# Fitting a nanobody to a helical DUF465 protein

A helical surface that mixes hydrophobic side chains with lysine and arginine sets a binder two chemical tasks. It must cover the nonpolar patches closely enough to exclude water, and it must do so without burying the neighbouring charges unpaired. The target here, a DUF465 domain-containing protein from Alphaproteobacteria, presented such a surface to a series of nanobody variants. All structures and effects on binding described below were predicted by computation, and none was measured.

Target sequence: MNEIEKNHLVKIISRLCHEHRDLKMTIKSMRQTDQHQDIQMQKLINRRDQIKAVIKTLNEKLIPDIIA

Starting nanobody: QVQLQESGGGLVQAGGSLRLSCTTSGFSISLYIMSWFRQAPGEEREFVGEIDGSDGSTRYADSVKGRFTISRDNAKNTFYLQMNSLKTEDTAVYYCARGFFAVDPDELELYYPWGQGTQVTVSS

A model of the two together, with the target as the first chain:
Amino acid sequence: MNEIEKNHLVKIISRLCHEHRDLKMTIKSMRQTDQHQDIQMQKLINRRDQIKAVIKTLNEKLIPDIIA
Amino acid sequence: QVQLQESGGGLVQAGGSLRLSCTTSGFSISLYIMSWFRQAPGEEREFVGEIDGSDGSTRYADSVKGRFTISRDNAKNTFYLQMNSLKTEDTAVYYCARGFFAVDPDELELYYPWGQGTQVTVSS
Repeated sequence: MNEIEKNHLVKIISRLCHEHRDLKMTIKSMRQTDQHQDIQMQKLINRRDQIKAVIKTLNEKLIPDIIA
Repeated sequence: QVQLQESGGGLVQAGGSLRLSCTTSGFSISLYIMSWFRQAPGEEREFVGEIDGSDGSTRYADSVKGRFTISRDNAKNTFYLQMNSLKTEDTAVYYCARGFFAVDPDELELYYPWGQGTQVTVSS
């Protein structure tokens, strides 16, 4: 992976981290107001968890072989 | 290869000061959030503070705000934790870690790599 590709990947991950944090705050707000639909909240929870999994996968692409 | 190494830990009396260093290699600090965490025996790792590698802005946990300062030296690939007015509750193993912009410090598994840790002990 060249430096241009690496820098692009880091920016994508940073944007995903931002979206993950926003989802966490939205879900927390819905719980605190007690004005939530179980199906709607579960969809947001699933999306939050999917984004976290993508971040972890992309982060692994930034890690060179540790035995190199 | 991507690596972090802490140094500068030790024993210090309450009210004293200590400066920790985190030396980095294999990446540019300017693209990341660089963070300090700490862990006392039997407790979870606790966020201490962070520095934005792109603009040098910092943020601190309330428990250390006003006493701890994070800084960086890009020429040395190093960032620092200056700890002043130390208290016995600051006793912990201190870790540096690399994160991404907007990373939530509660999400420890999104940080990689981590340093090995350096012990700070504050005696009364």

Residues are numbered sequentially along each chain, rather than by an antibody scheme. In the starting model, the nanobody's Leu31 and Tyr32, in the CDR1 loop, rested on target Asn7 and Val10. The other contacts came from the long CDR3 loop, between Phe100 and Tyr112. Each trial made one mutation in the parent, meaning the best design up to that point, and was judged against it.

Trial 1. Y112R, in CDR3, was predicted to be deleterious. The binder's Tyr112 had lain against target Ile63, and with arginine there the complex could not be modelled with confidence. Losing an aromatic ring from a hydrophobic contact may have been the cost, but there was no reliable structure to support that reading. The starting design remained the parent.

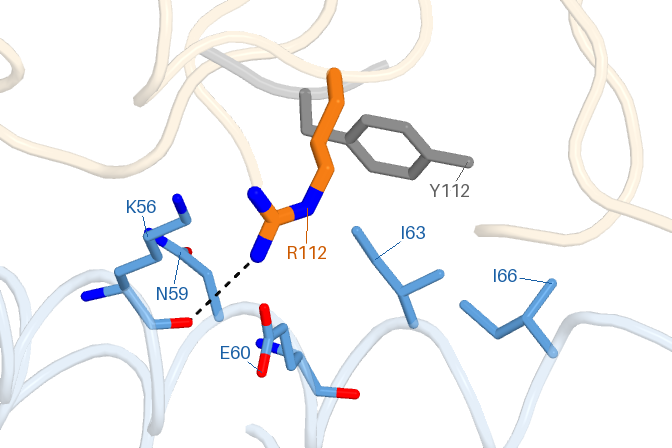
Y112R near target Asn59, Glu60 and Ile63, with the old side chain in gray, the new one in orange and target residues in blue. These views use one predicted model apiece and draw its polar contacts as dashes; some don't hold up in repeat predictions, and the text doesn't count them.

Trial 2. With A102G, in CDR3, predicted affinity increased greatly. The binder's alanine had pressed against target Cys17 and His18, whereas glycine only grazed those residues and Arg21. Less contact can be better when a loop is crowded against a helix. Removing the methyl group may have let CDR3 settle more comfortably, or glycine may have allowed a backbone shape that alanine resists. This variant became the parent.

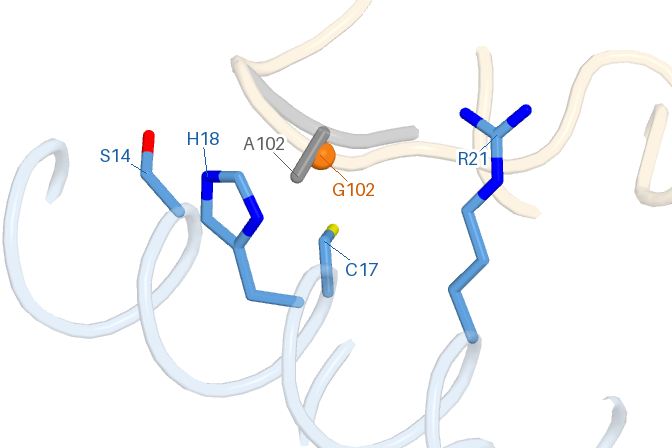
A102G beside target Ser14, Cys17, His18 and Arg21.

Trial 3. Y112R, now made alongside Gly102, gave a better predicted binder. Arg112 kept the contact that tyrosine had made with target Ile63 and added a salt bridge to Glu60. Arginine suits such a boundary, having a nonpolar stem and a charged tip. The same mutation had been unfavorable with Ala102, so its value depended on the rest of the loop, perhaps because glycine changed how CDR3 was seated. Arg112 was carried forward.

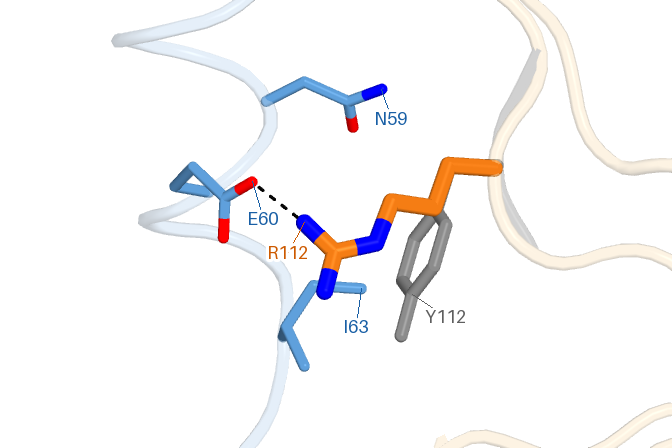
Y112R with target Asn59, Glu60 and Ile63.

Trial 4. Predicted affinity decreased sharply with E109T, in CDR3. The binder's Glu109 had leaned on target Lys52 and formed salt bridges to both Lys52 and Lys56. The variant yielded no dependable binding geometry. Threonine is short and uncharged, so it probably could not replace a carboxylate that reached two lysines. Glu109 was kept.

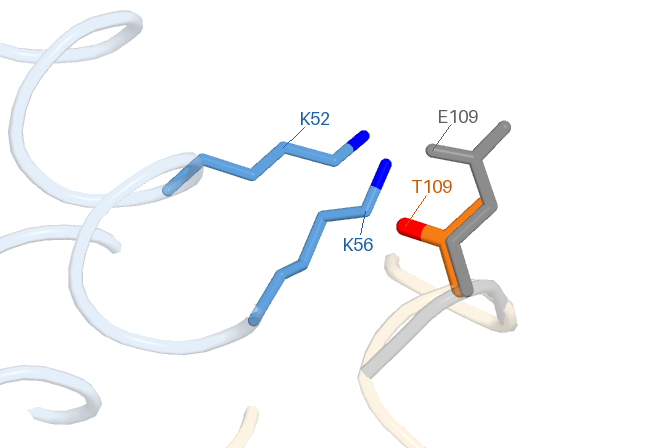
E109T laid onto the parent's pose, beside target Lys52 and Lys56.

Trial 5. F101R, in CDR3, was predicted to be beneficial. In the parent, Phe101 lay against target His18, while the arginine only brushed Ser14, Cys17 and His18. The binder's neighbouring Phe100 also lost its contact with Cys17. These contacts did not explain the gain, although a flexible polar side chain may have been easier to accommodate here than a rigid ring. The new parent carried Gly102, Arg112 and Arg101.

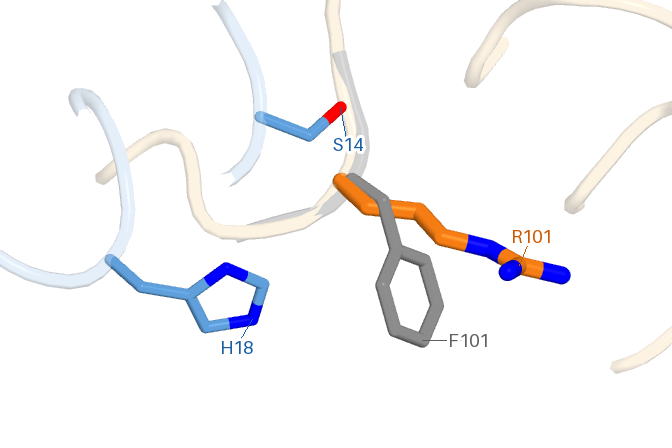
F101R next to target Ser14 and His18.

Trial 6. L110I, in CDR3, produced a much poorer predicted binder. Leu110 had nestled against target Ile55 and Lys56, and the isoleucine variant could not be placed reliably on the target. The two residues have the same size and similar hydrophobicity, but isoleucine branches closer to the backbone. That suggested a requirement for shape, in either the packing or the loop itself. The parent was unchanged.

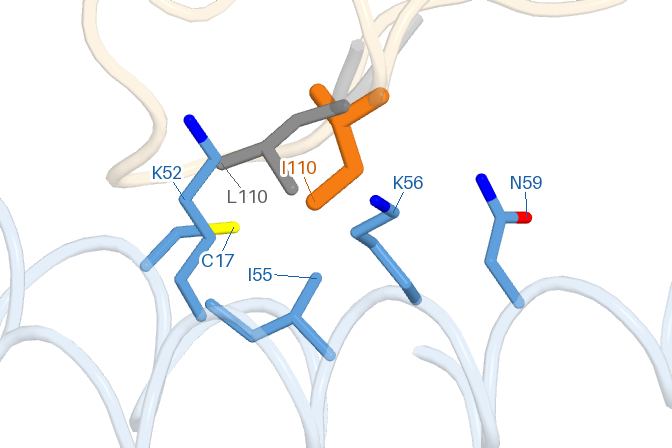
L110I laid onto the parent's pose, among target Cys17, Lys52, Ile55, Lys56 and Asn59.

Trial 7. F100W, in CDR3, was predicted to be strongly deleterious. The binder's Phe100 sat against target Val10, Ile13, Asn59 and Leu62, a mostly hydrophobic patch. Tryptophan kept those contacts, reached Cys17 and hydrogen-bonded to Asn59. Elsewhere, binder Asp106 gained a salt bridge to target Lys24 and the Leu110 backbone gained a hydrogen bond to Asn59, while Asp104 stopped packing against target Arg21 and Leu110 ceded its Lys56 packing to Glu109. The richer set of contacts did not account for the result, though the shifts hinted that the larger ring had strained the loop's fit. Phe100 stayed.

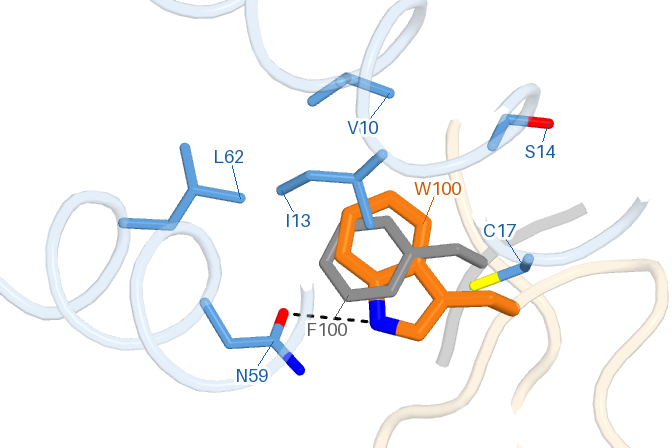
F100W among target Val10, Ile13, Cys17, Asn59 and Leu62.

Trial 8. D104N, in CDR3, caused a large decrease in predicted affinity. The binder's Asp104 had rested against target Arg21 and formed a salt bridge with Lys24. Asparagine made no consistent contact with the target, and binder Leu110 lost its contact with Lys56. Since asparagine is nearly the same shape as aspartate, the negative charge was probably what mattered beside these basic residues. The mutation was dropped.

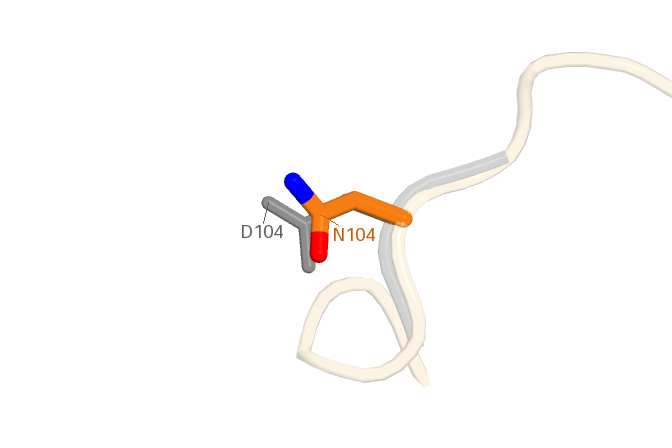
Close-up of D104N, with the parent laid onto the variant's pose.

Trial 9. R98V, at the base of CDR3, was predicted to be neutral. The binder's Arg98 had only skimmed target Asn59, Leu62 and Ile63, and valine kept just a faint contact with Ile63. In CDR1, Leu31 gained packing against target Lys6, and Tyr32 against Leu62 and Ile63. Meanwhile binder Leu110 lost its contact with Lys56, and Arg112 its contact with Ile63. These gains and losses may have cancelled out, and the parent kept Arg98.

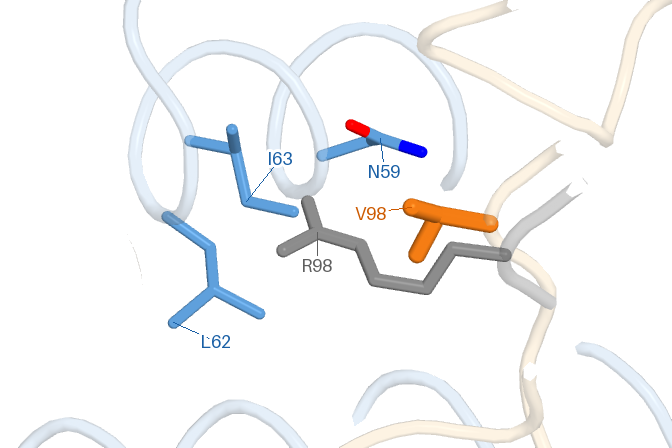
R98V near target Asn59, Leu62 and Ile63.

Trial 10. L31Y, in CDR1, left predicted affinity about the same. Leucine and tyrosine both lay against target Asn7, and the larger side chain found no additional partner. The position appeared to be a tolerant one at the rim of the interface. Leu31 was retained.

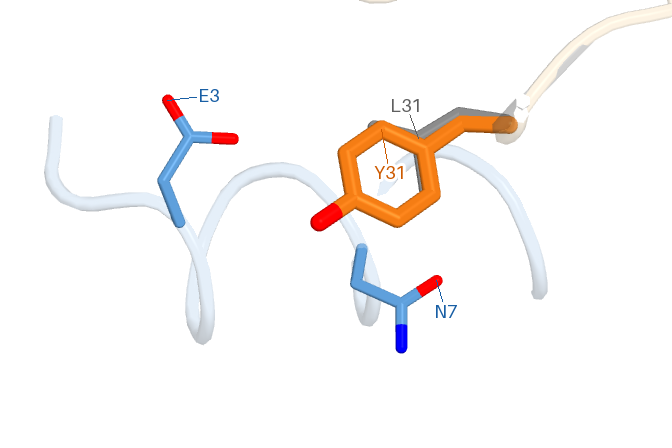
L31Y beside target Glu3 and Asn7.

Trial 11. R101N gave neither a better nor a poorer predicted binder. Asparagine replaced the arginine's glancing contacts with a hydrogen bond to target His18. An exposed hydrogen bond often adds little, because both partners give up bonds to water to form it, and that may have applied here. Arg101 remained in the parent.

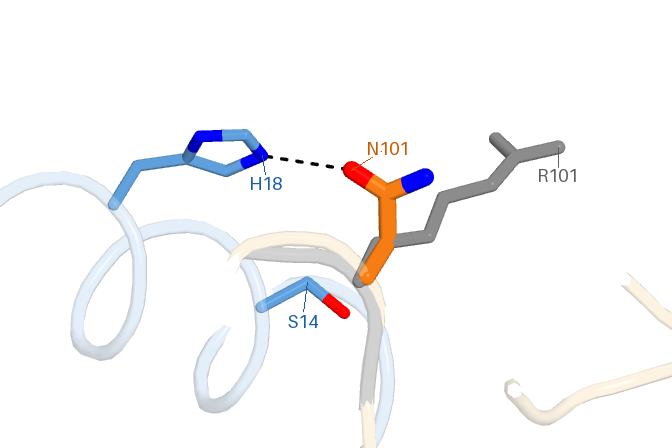
R101N with target Ser14 and His18.

Trial 12. With R101Y, predicted affinity decreased. Where arginine had scarcely met the target, tyrosine lay against His18, much as phenylalanine had before trial 5. Both aromatic residues thus ranked below arginine, while asparagine matched it. The pattern suggested that avoiding a ring at this position mattered more than supplying a positive charge. The mutation was not kept.

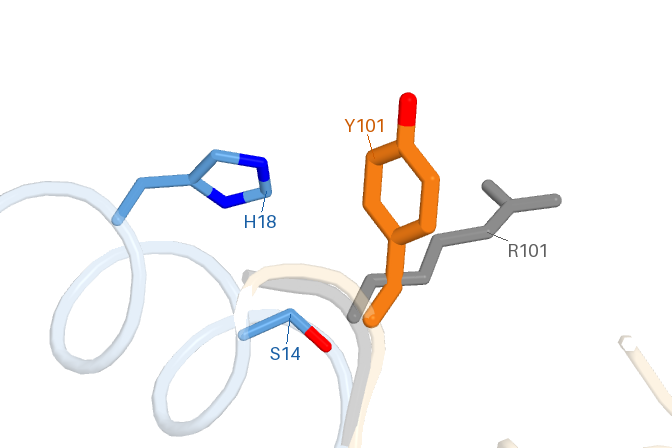
R101Y with target Ser14 and His18.

Trial 13. F100M made the nanobody a far poorer predicted binder. Phenylalanine had covered target Val10, Ile13, Asn59 and Leu62, and no trustworthy model of the complex emerged with methionine. Although hydrophobic, methionine is slender and flexible, and it probably could not stand in for a flat, rigid ring across this patch. The parent kept Phe100.

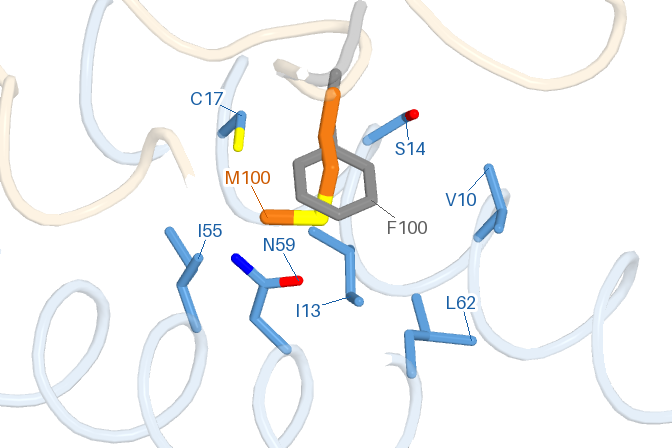
F100M laid onto the parent's pose, among target Val10, Ile13, Cys17, Ile55, Asn59 and Leu62.

Trial 14. The predicted effect of R112L was neutral. Leucine gave up the salt bridge to target Glu60 but packed against both Glu60 and Ile63. Nearby, binder Pro113 reached Ile63, the Leu110 backbone hydrogen-bonded to target Asn59, and packing against Lys56 passed from Leu110 to Glu109. The salt bridge therefore seemed replaceable, perhaps because these new contacts made up for it. Arg112 stayed.

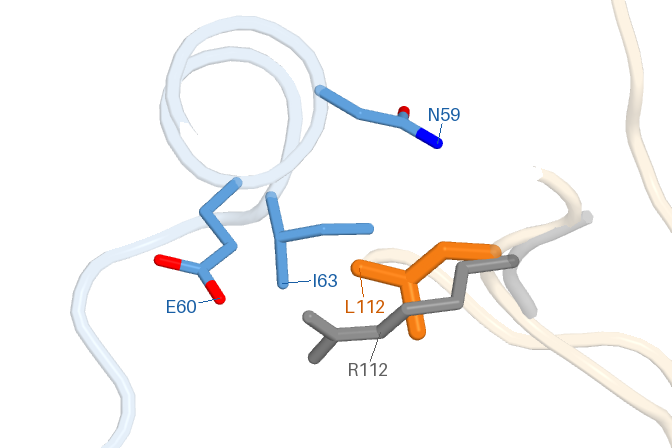
R112L beside target Asn59, Glu60 and Ile63.

Trial 15. D106W, in CDR3, was predicted to be highly deleterious. The binder's Asp106 had made only slight contact with target Lys24, yet the variant had no reliable placement on the target. So small a contact did not explain so large an effect. The mutation removed a negative charge near a basic surface and added considerable bulk to the loop, and either could have been responsible. Asp106 was retained.

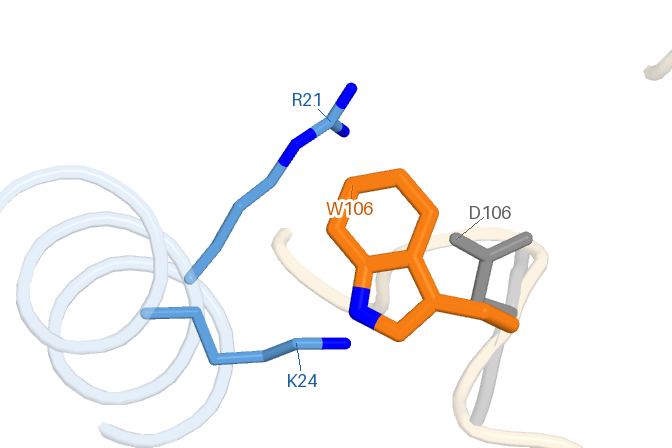
D106W laid onto the parent's pose, near target Arg21 and Lys24.

Trial 16. Predicted affinity decreased steeply with F100S. The ring that had spanned target Val10, Ile13, Asn59 and Leu62 was gone, and the modelled binding mode became uncertain. A small, polar serine would presumably have left that patch uncovered. The parent was unchanged.

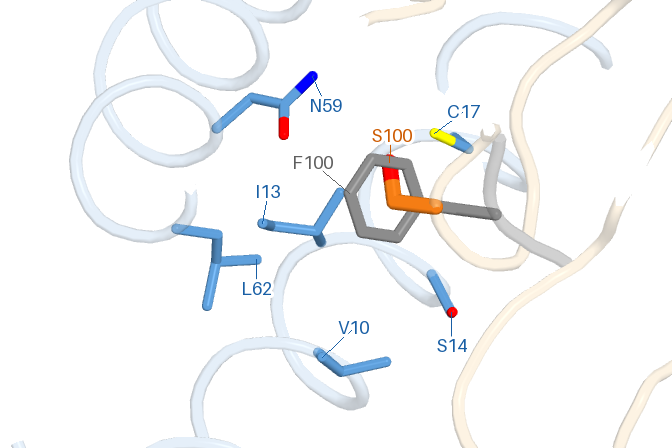
F100S laid onto the parent's pose, among target Val10, Ile13, Asn59 and Leu62.

Trial 17. E107D, in CDR3, was predicted to be neutral. The binder's Glu107 had packed against target His20 and Lys24 and formed salt bridges with Lys24 and Lys52. The shorter aspartate lost the packing but held both bridges, while binder Glu109 exchanged its salt bridge to Lys56 for a packing contact. Charge appeared to count for more than length at position 107. The parent kept Glu107.

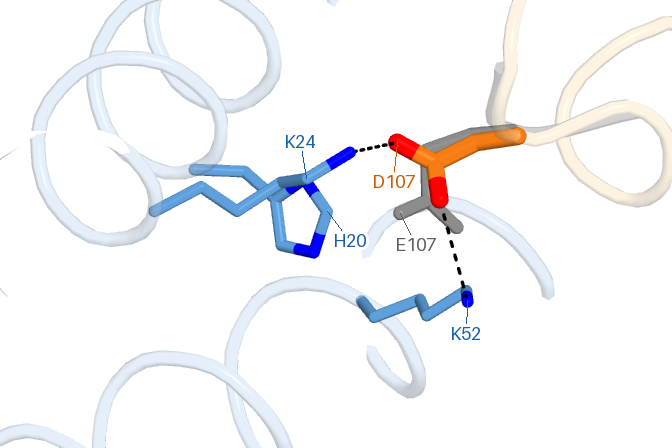
E107D with target His20, Lys24 and Lys52.

Trial 18. L110Y resulted in a much poorer predicted binder. Leucine had fitted against target Ile55 and Lys56, whereas the tyrosine variant gave no convincing arrangement of the two proteins. The ring may have been too large for the space. Together with L110I, this suggested that the site depended on leucine's particular shape, and Leu110 was kept.

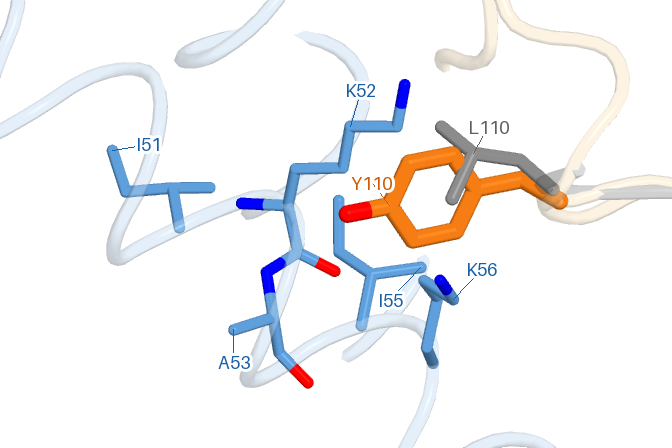
L110Y laid onto the parent's pose, near target Ile51, Lys52, Ile55 and Lys56.

The best design overall was the parent established in trial 5, which combined F101R, A102G and Y112R. It was a far better predicted binder than the starting nanobody, and its interface was modelled with confidence.

Final nanobody: QVQLQESGGGLVQAGGSLRLSCTTSGFSISLYIMSWFRQAPGEEREFVGEIDGSDGSTRYADSVKGRFTISRDNAKNTFYLQMNSLKTEDTAVYYCARGFRGVDPDELELYRPWGQGTQVTVSS

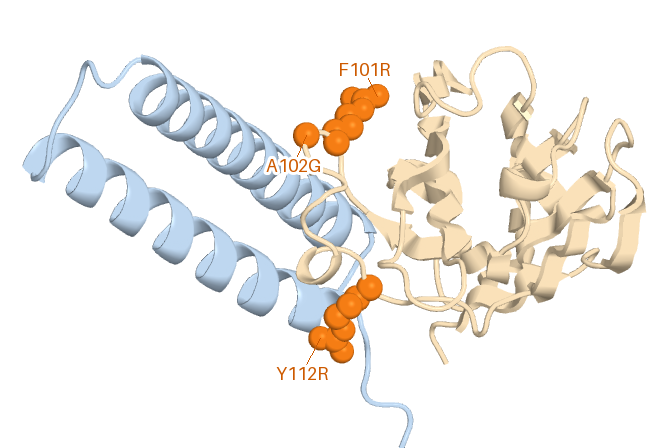
The whole final complex, with the target in pale blue, the binder in pale orange and the side chains that differ from the start as orange spheres.

For this target, the predictions favored an interface carried by CDR3, with closely fitted hydrophobic residues beside a cluster of acids. Binder position 100 called for phenylalanine against target Val10, Ile13, Asn59 and Leu62, and position 110 for leucine against Ile55 and Lys56. Every replacement tried at either position was strongly disfavored. The target's Lys24, Lys52 and Lys56 were best met by negative charges at binder positions 104, 107 and 109, with either aspartate or glutamate serving at 107.

Around that core, the predictions favored glycine at binder position 102, where the loop passed target Cys17 and His18, and a polar, nonaromatic residue such as arginine or asparagine at 101. Once Gly102 was present, arginine or leucine suited position 112 beside target Glu60 and Ile63. Positions 31 and 98 each tolerated the one substitution tried. The changes to avoid were reshaping Phe100 or Leu110, removing the charge at 104 or 109, placing an aromatic ring at 101, and exchanging Asp106 for a bulky tryptophan.